# A two-helix minibinder against a Pasteurellaceae receiver domain

A phenylalanine on a target loop sits in the middle of this site, with charged and nonpolar helical surfaces to either side. The target is a response regulator receiver domain protein from Pasteurellaceae, and the binder has 66 residues. Every structure and binding outcome here is computed, and none is measured.

Target: MNKILIVEDQEEKRNEIEKFILSLDIKAEINNKTSLRGALKEISNNQSAYSLIILDMSLPSYDPSEDDINGGEPESFAGAEILSQMHLRHINIPTIVITQFSKFIGVNVEFKDLDKLFNSKYCDFYKGSIFYNSIDNKWKKELDQLISNLFLKEIN

Starting binder: HPFSKLSEEEQFELRRAIIRIFLSFMSRIFGDDDDDDGGGANSEIFVIFLYLLLDFMEALDIYFDQ

That phenylalanine is F77, and both binder helices touch it. Helix 1 also meets the target's L36, R37, Y62 and E81, while helix 2 runs past D113, L117 and K121 to L88. Each round makes its swaps in the best design so far and is compared with it.

## Round 1: F30W/V47L

F30W/V47L makes predicted binding weaker, and the pair is dropped. The bulkier W30 gives up phenylalanine's contact with target V107, while L47 trades target L117 for V109. Binder S43 also loses its hydrogen bonds to the target's D113 and E110 backbone. Either swap could be responsible.

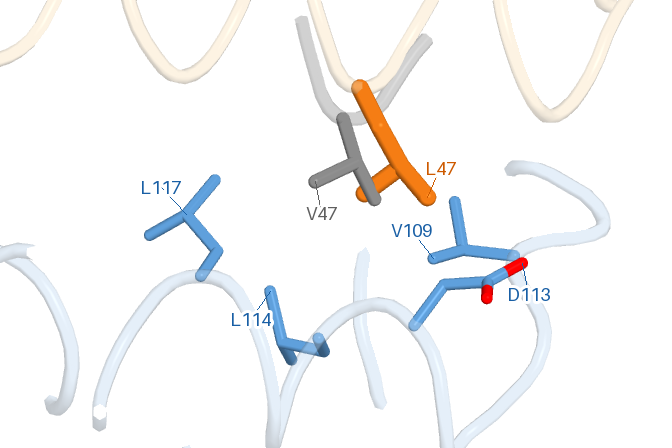
V47L beside target V109, D113, L114 and L117, with the old side chain gray, the new one orange and target residues blue. Here and below, any dashes link polar atoms that lie close in one sampled model; the text follows the consensus of the predictions, so the two can differ.

## Round 2: R16M/G38S

With R16M/G38S, predicted binding is about the same, so neither is kept. Methionine gives up the salt bridge to target E81 but lies against L36, F77 and E81, so nonpolar contact may compensate. Binder position 38, in the loop, makes no lasting contact either way.

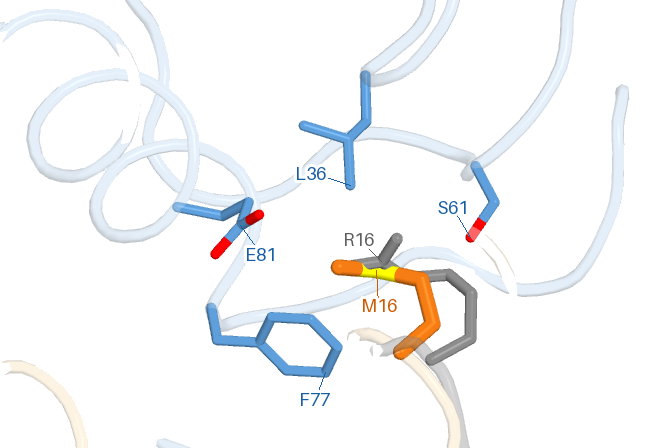
R16M with target L36, S61, F77 and E81.

## Round 3: F12E/E58Q

Predicted binding is much weaker with F12E/E58Q, which is discarded. The binder can no longer be placed reliably, so only the old contacts can guide us. F12 nestles among target L36, R37, L40, S61 and Y62, where a carboxylate probably substitutes poorly for a ring. E58Q also removes the charge that pairs with target K121.

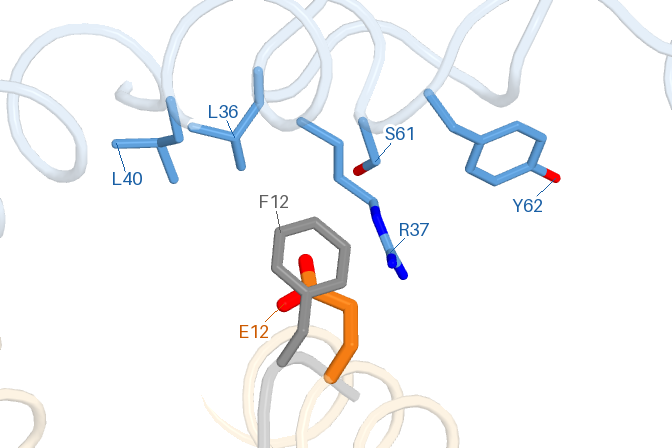
F12E with target L36, R37, L40, S61 and Y62.

## Round 4: S43T/D61I

S43T/D61I leaves predicted binding essentially unchanged and is not adopted. T43 touches target D113 without serine's hydrogen bonds. I61 replaces a hydrogen bond to target Q85 with nonpolar contact and stays against L88. These hydrogen bonds appear dispensable, at least in this combination.

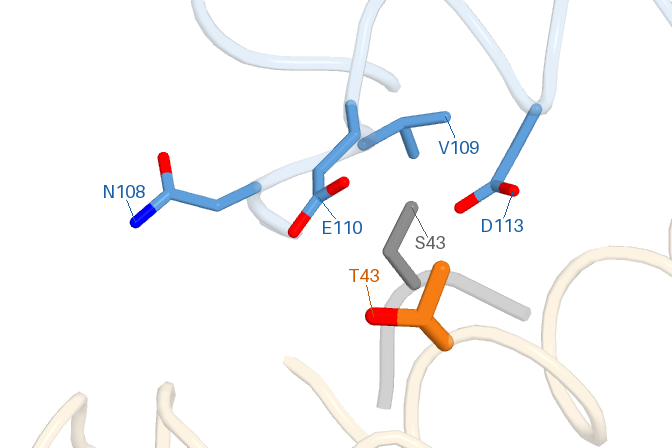
S43T with target N108, V109, E110 and D113.

## Round 5: V47L/E58L

V47L/E58L gives weaker predicted binding, so the starting design stands. L47 again leaves target L117 for V109. L58 rests against target H87 and L88, but cannot reproduce glutamate's hydrogen bonds to S84 and Y122 or its salt bridge to K121. Both changes are plausible costs.

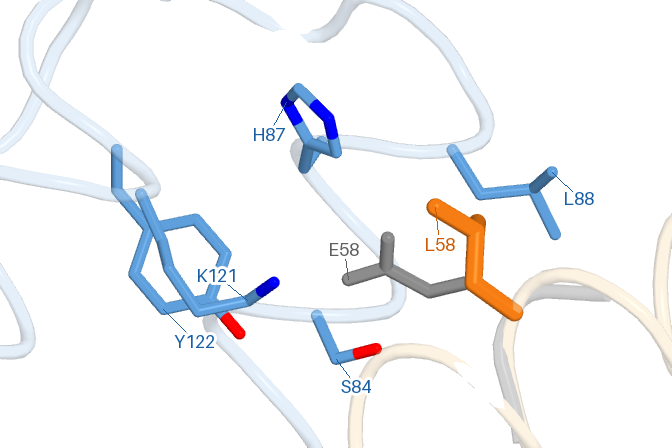
E58L with target S84, H87, L88, K121 and Y122.

## Round 6: L50F/Y51S

Predicted binding is stronger with L50F/Y51S, and this becomes the best design so far. F50 keeps target F77 and exchanges F104 and L117 for A80 and L114. The small S51 retains target L117 but lets go of K121, and binder F46 now reaches F77 too. A larger ring beside a smaller neighbour may seat helix 2 better, though the two effects cannot be separated.

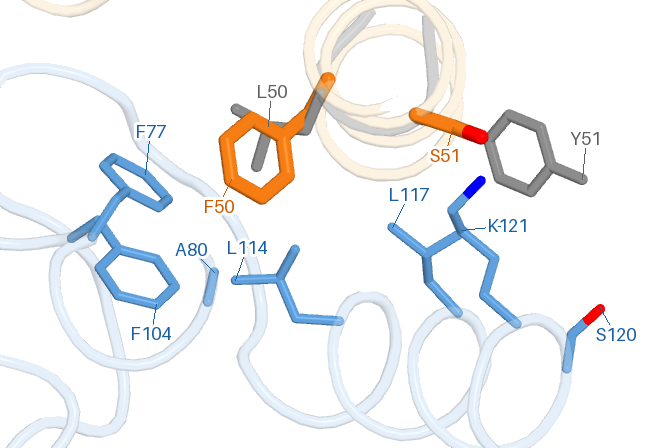
L50F/Y51S with target F77, A80, F104, L114, L117, S120 and K121.

## Round 7: E9D/S27N/E44R

E9D/S27N/E44R yields stronger predicted binding, and all three swaps carry forward. E9 has by now only a faint contact with target R37, whereas the shorter D9 forms a salt bridge. R44 removes a negative charge from beside target D113, while N27 just grazes G106. Better charge matching is a reasonable explanation.

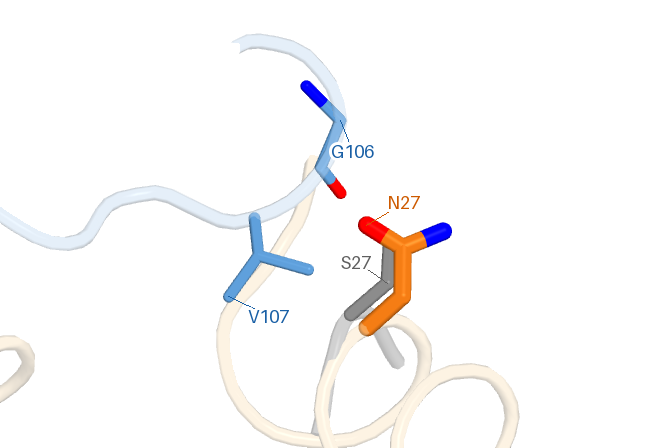
S27N with target G106 and V107.

## Round 8: E8H/E13D

After E8H/E13D, predicted binding is weaker, and both are left behind. H8 brushes target R37 as glutamate did, and D13 keeps the hydrogen bond to target Y62. Farther off, binder V47 and F50 lose target L114. The local contacts do not explain the result.

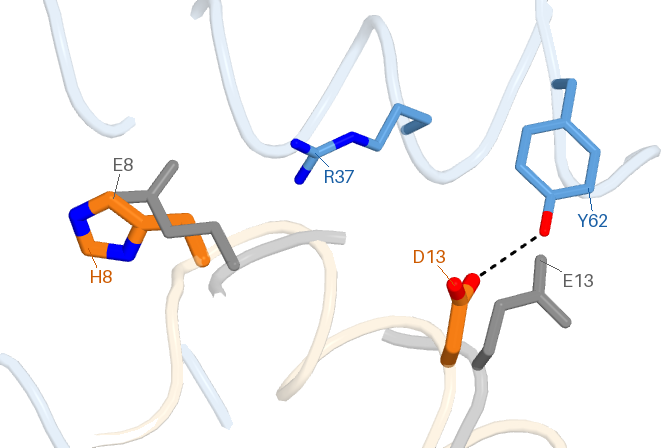
E13D and E8H with target R37 and Y62.

## Round 9: E8K/V47I/E58S

The swaps E8K/V47I/E58S make predicted binding weaker and are not retained. K8 puts a positive charge near target R37. I47 adds target V109 to valine's contacts, but binder F50 loses L114. S58 still hydrogen-bonds to target S84, yet seems too short for H87 and L88, which glutamate reaches in the best design so far.

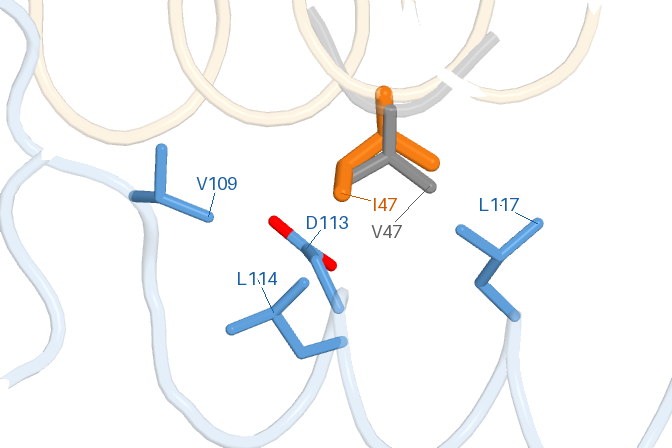
V47I with target V109, D113, L114 and L117.

## Round 10: R16Q/D61E

Predicted binding comes out weaker for R16Q/D61E, which is set aside. Q16 touches target F77 and turns the E81 salt bridge into a hydrogen bond. E61 keeps target L88 but loses the bond to Q85. Since M16 was tolerated earlier, the missing positive charge is unlikely to be the whole story.

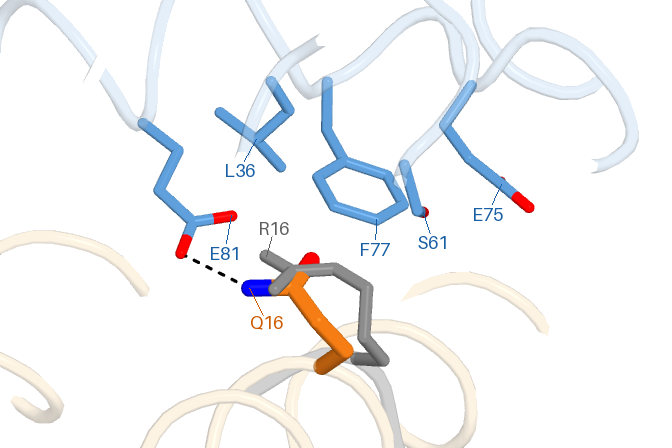
R16Q with target L36, S61, E75, F77 and E81.

## Round 11: F12M/R15L

F12M/R15L makes predicted binding much weaker, and neither swap survives. Flexible M12 only skims target R37, L40 and E81, abandoning the snug fit of the ring. L15 loses the salt bridge to E81 and finds no other partner. Both large losses so far involve F12, which suggests an anchor, although it never changes alone.

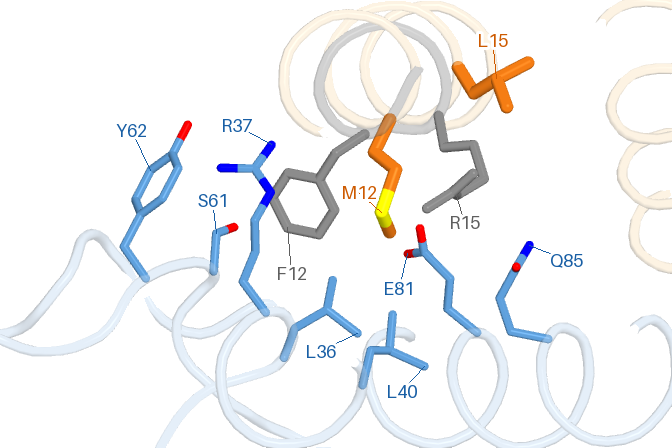
F12M/R15L with target L36, R37, L40, S61, Y62, E81 and Q85.

## Round 12: D36E/D55P

With D36E/D55P, predicted binding is much weaker, so the pair is dropped. The binder's loop residue 36 loses only a glancing contact with target N108. P55 forfeits the salt bridge to target K121 and, lacking a backbone NH, may distort helix 2. That makes proline the likelier cause.

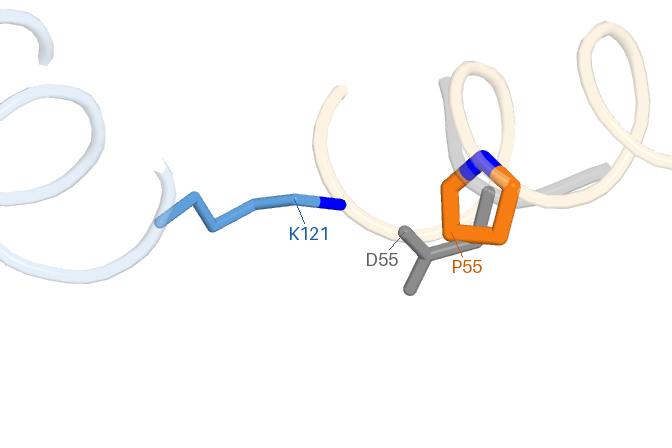
D55P with target K121.

## Round 13: R44F/V47W/S51Q

R44F/V47W/S51Q leads to weaker predicted binding and is not kept. F44 drifts clear of target D113, W47 spreads across target V109, D113, L114 and L117, and Q51 stays on L117. Binder S43 loses its hydrogen bonds and L23 leaves target F77, so the added bulk may disturb the fit.

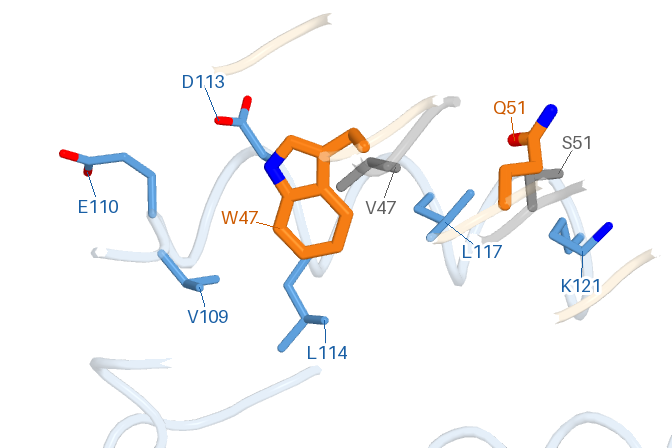
V47W and S51Q with target V109, E110, D113, L114, L117 and K121.

## Round 14: S43K/S51I

Predicted binding is much weaker for S43K/S51I, and the design is discarded. The binder shifts on the target. K43 gives up the bonds to target E110 and D113 and only grazes V107 and N108, while I51 moves from L117 to K121. Because T43 was tolerated without those bonds, side-chain size seems a likelier problem.

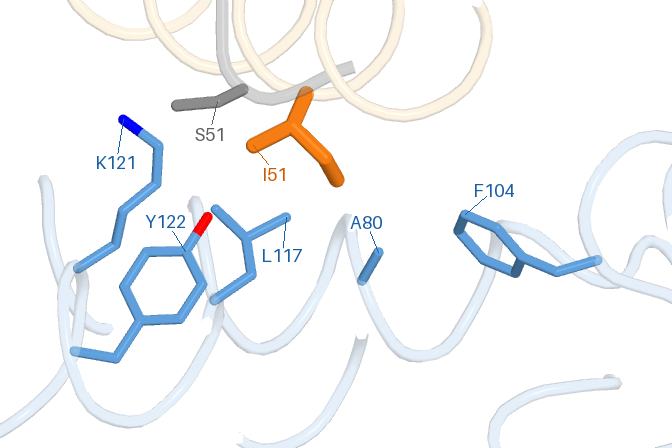
S51I with target A80, F104, L117, K121 and Y122.

## Round 15: Q11R/I62R

Q11R/I62R makes predicted binding stronger, giving a new best design so far. Position 11 has no lasting target contact before or after, and R62 lies against target L88 as isoleucine did. Elsewhere, binder E8 gains a salt bridge to target R89, and binder E13 settles against target Y62. Any benefit may therefore be indirect.

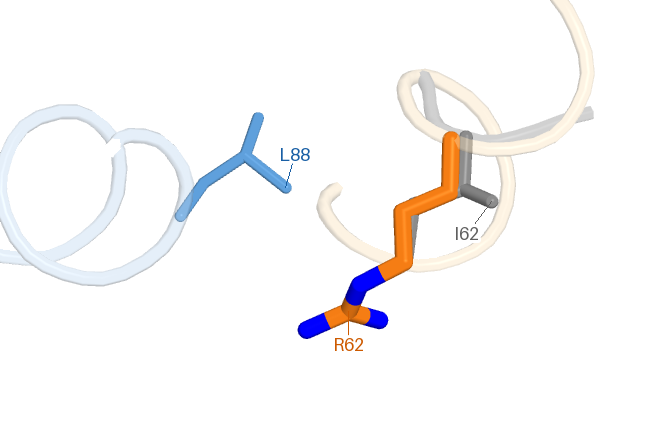
I62R with target L88.

## Round 16: F30L/D61E

Predicted binding holds about level with F30L/D61E, so the pair is not adopted. Position 30 trades a faint contact with target N108 for one with V107. This time E61 preserves both the hydrogen bond to target Q85 and the contact with L88. Its tolerance here hints that R16Q caused the loss in round 10, though the background differs.

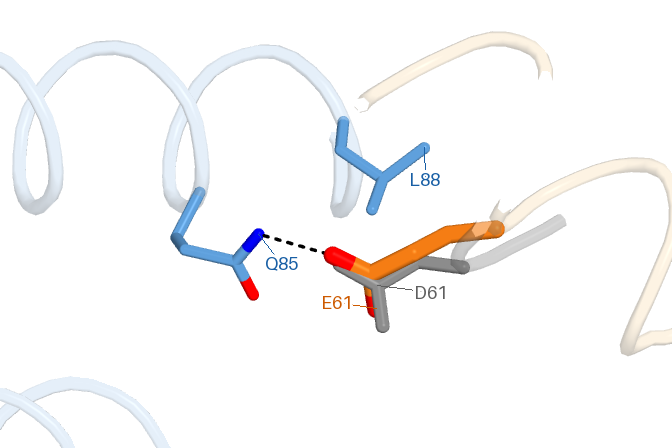
D61E with target Q85 and L88.

## The final design

The best design overall comes from round 15 and carries E9D/Q11R/S27N/E44R/L50F/Y51S/I62R. Its predicted binding is much stronger than that of the start, and its interface is modelled with confidence.

Final binder: HPFSKLSEDERFELRRAIIRIFLSFMNRIFGDDDDDDGGGANSRIFVIFFSLLLDFMEALDRYFDQ

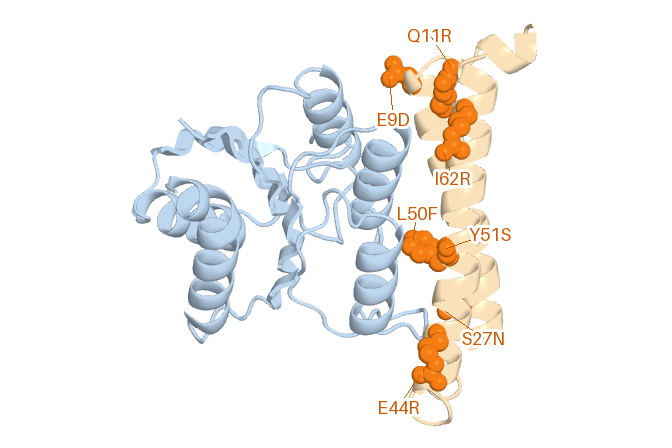
The final complex, with the target pale blue, the binder pale orange and side chains that differ from the start as orange spheres.

## What this target wants

The predictions favor two nonpolar anchors, though every inference rests on grouped swaps. One is binder F12, lodged among target L36, R37, L40, S61 and Y62. The other gathers binder L23, F46 and F50 around target F77, with V47 against L114 and L117. Small side chains seem to suit binder positions 43 and 51.

Around these anchors, the predictions favor complementary charge. Binder E8 pairs with target R89, D9 with R37, R15 with E81, R16 with E75 and E81, and D55 with K121. Binder E58 supplies hydrogen bonds to target S84 and H87, while position 61 is more forgiving.

The changes to avoid are those that accompany weaker predicted binding: replacing F12, E8 or E58, enlarging V47 or S51, putting lysine at 43, and placing proline within helix 2.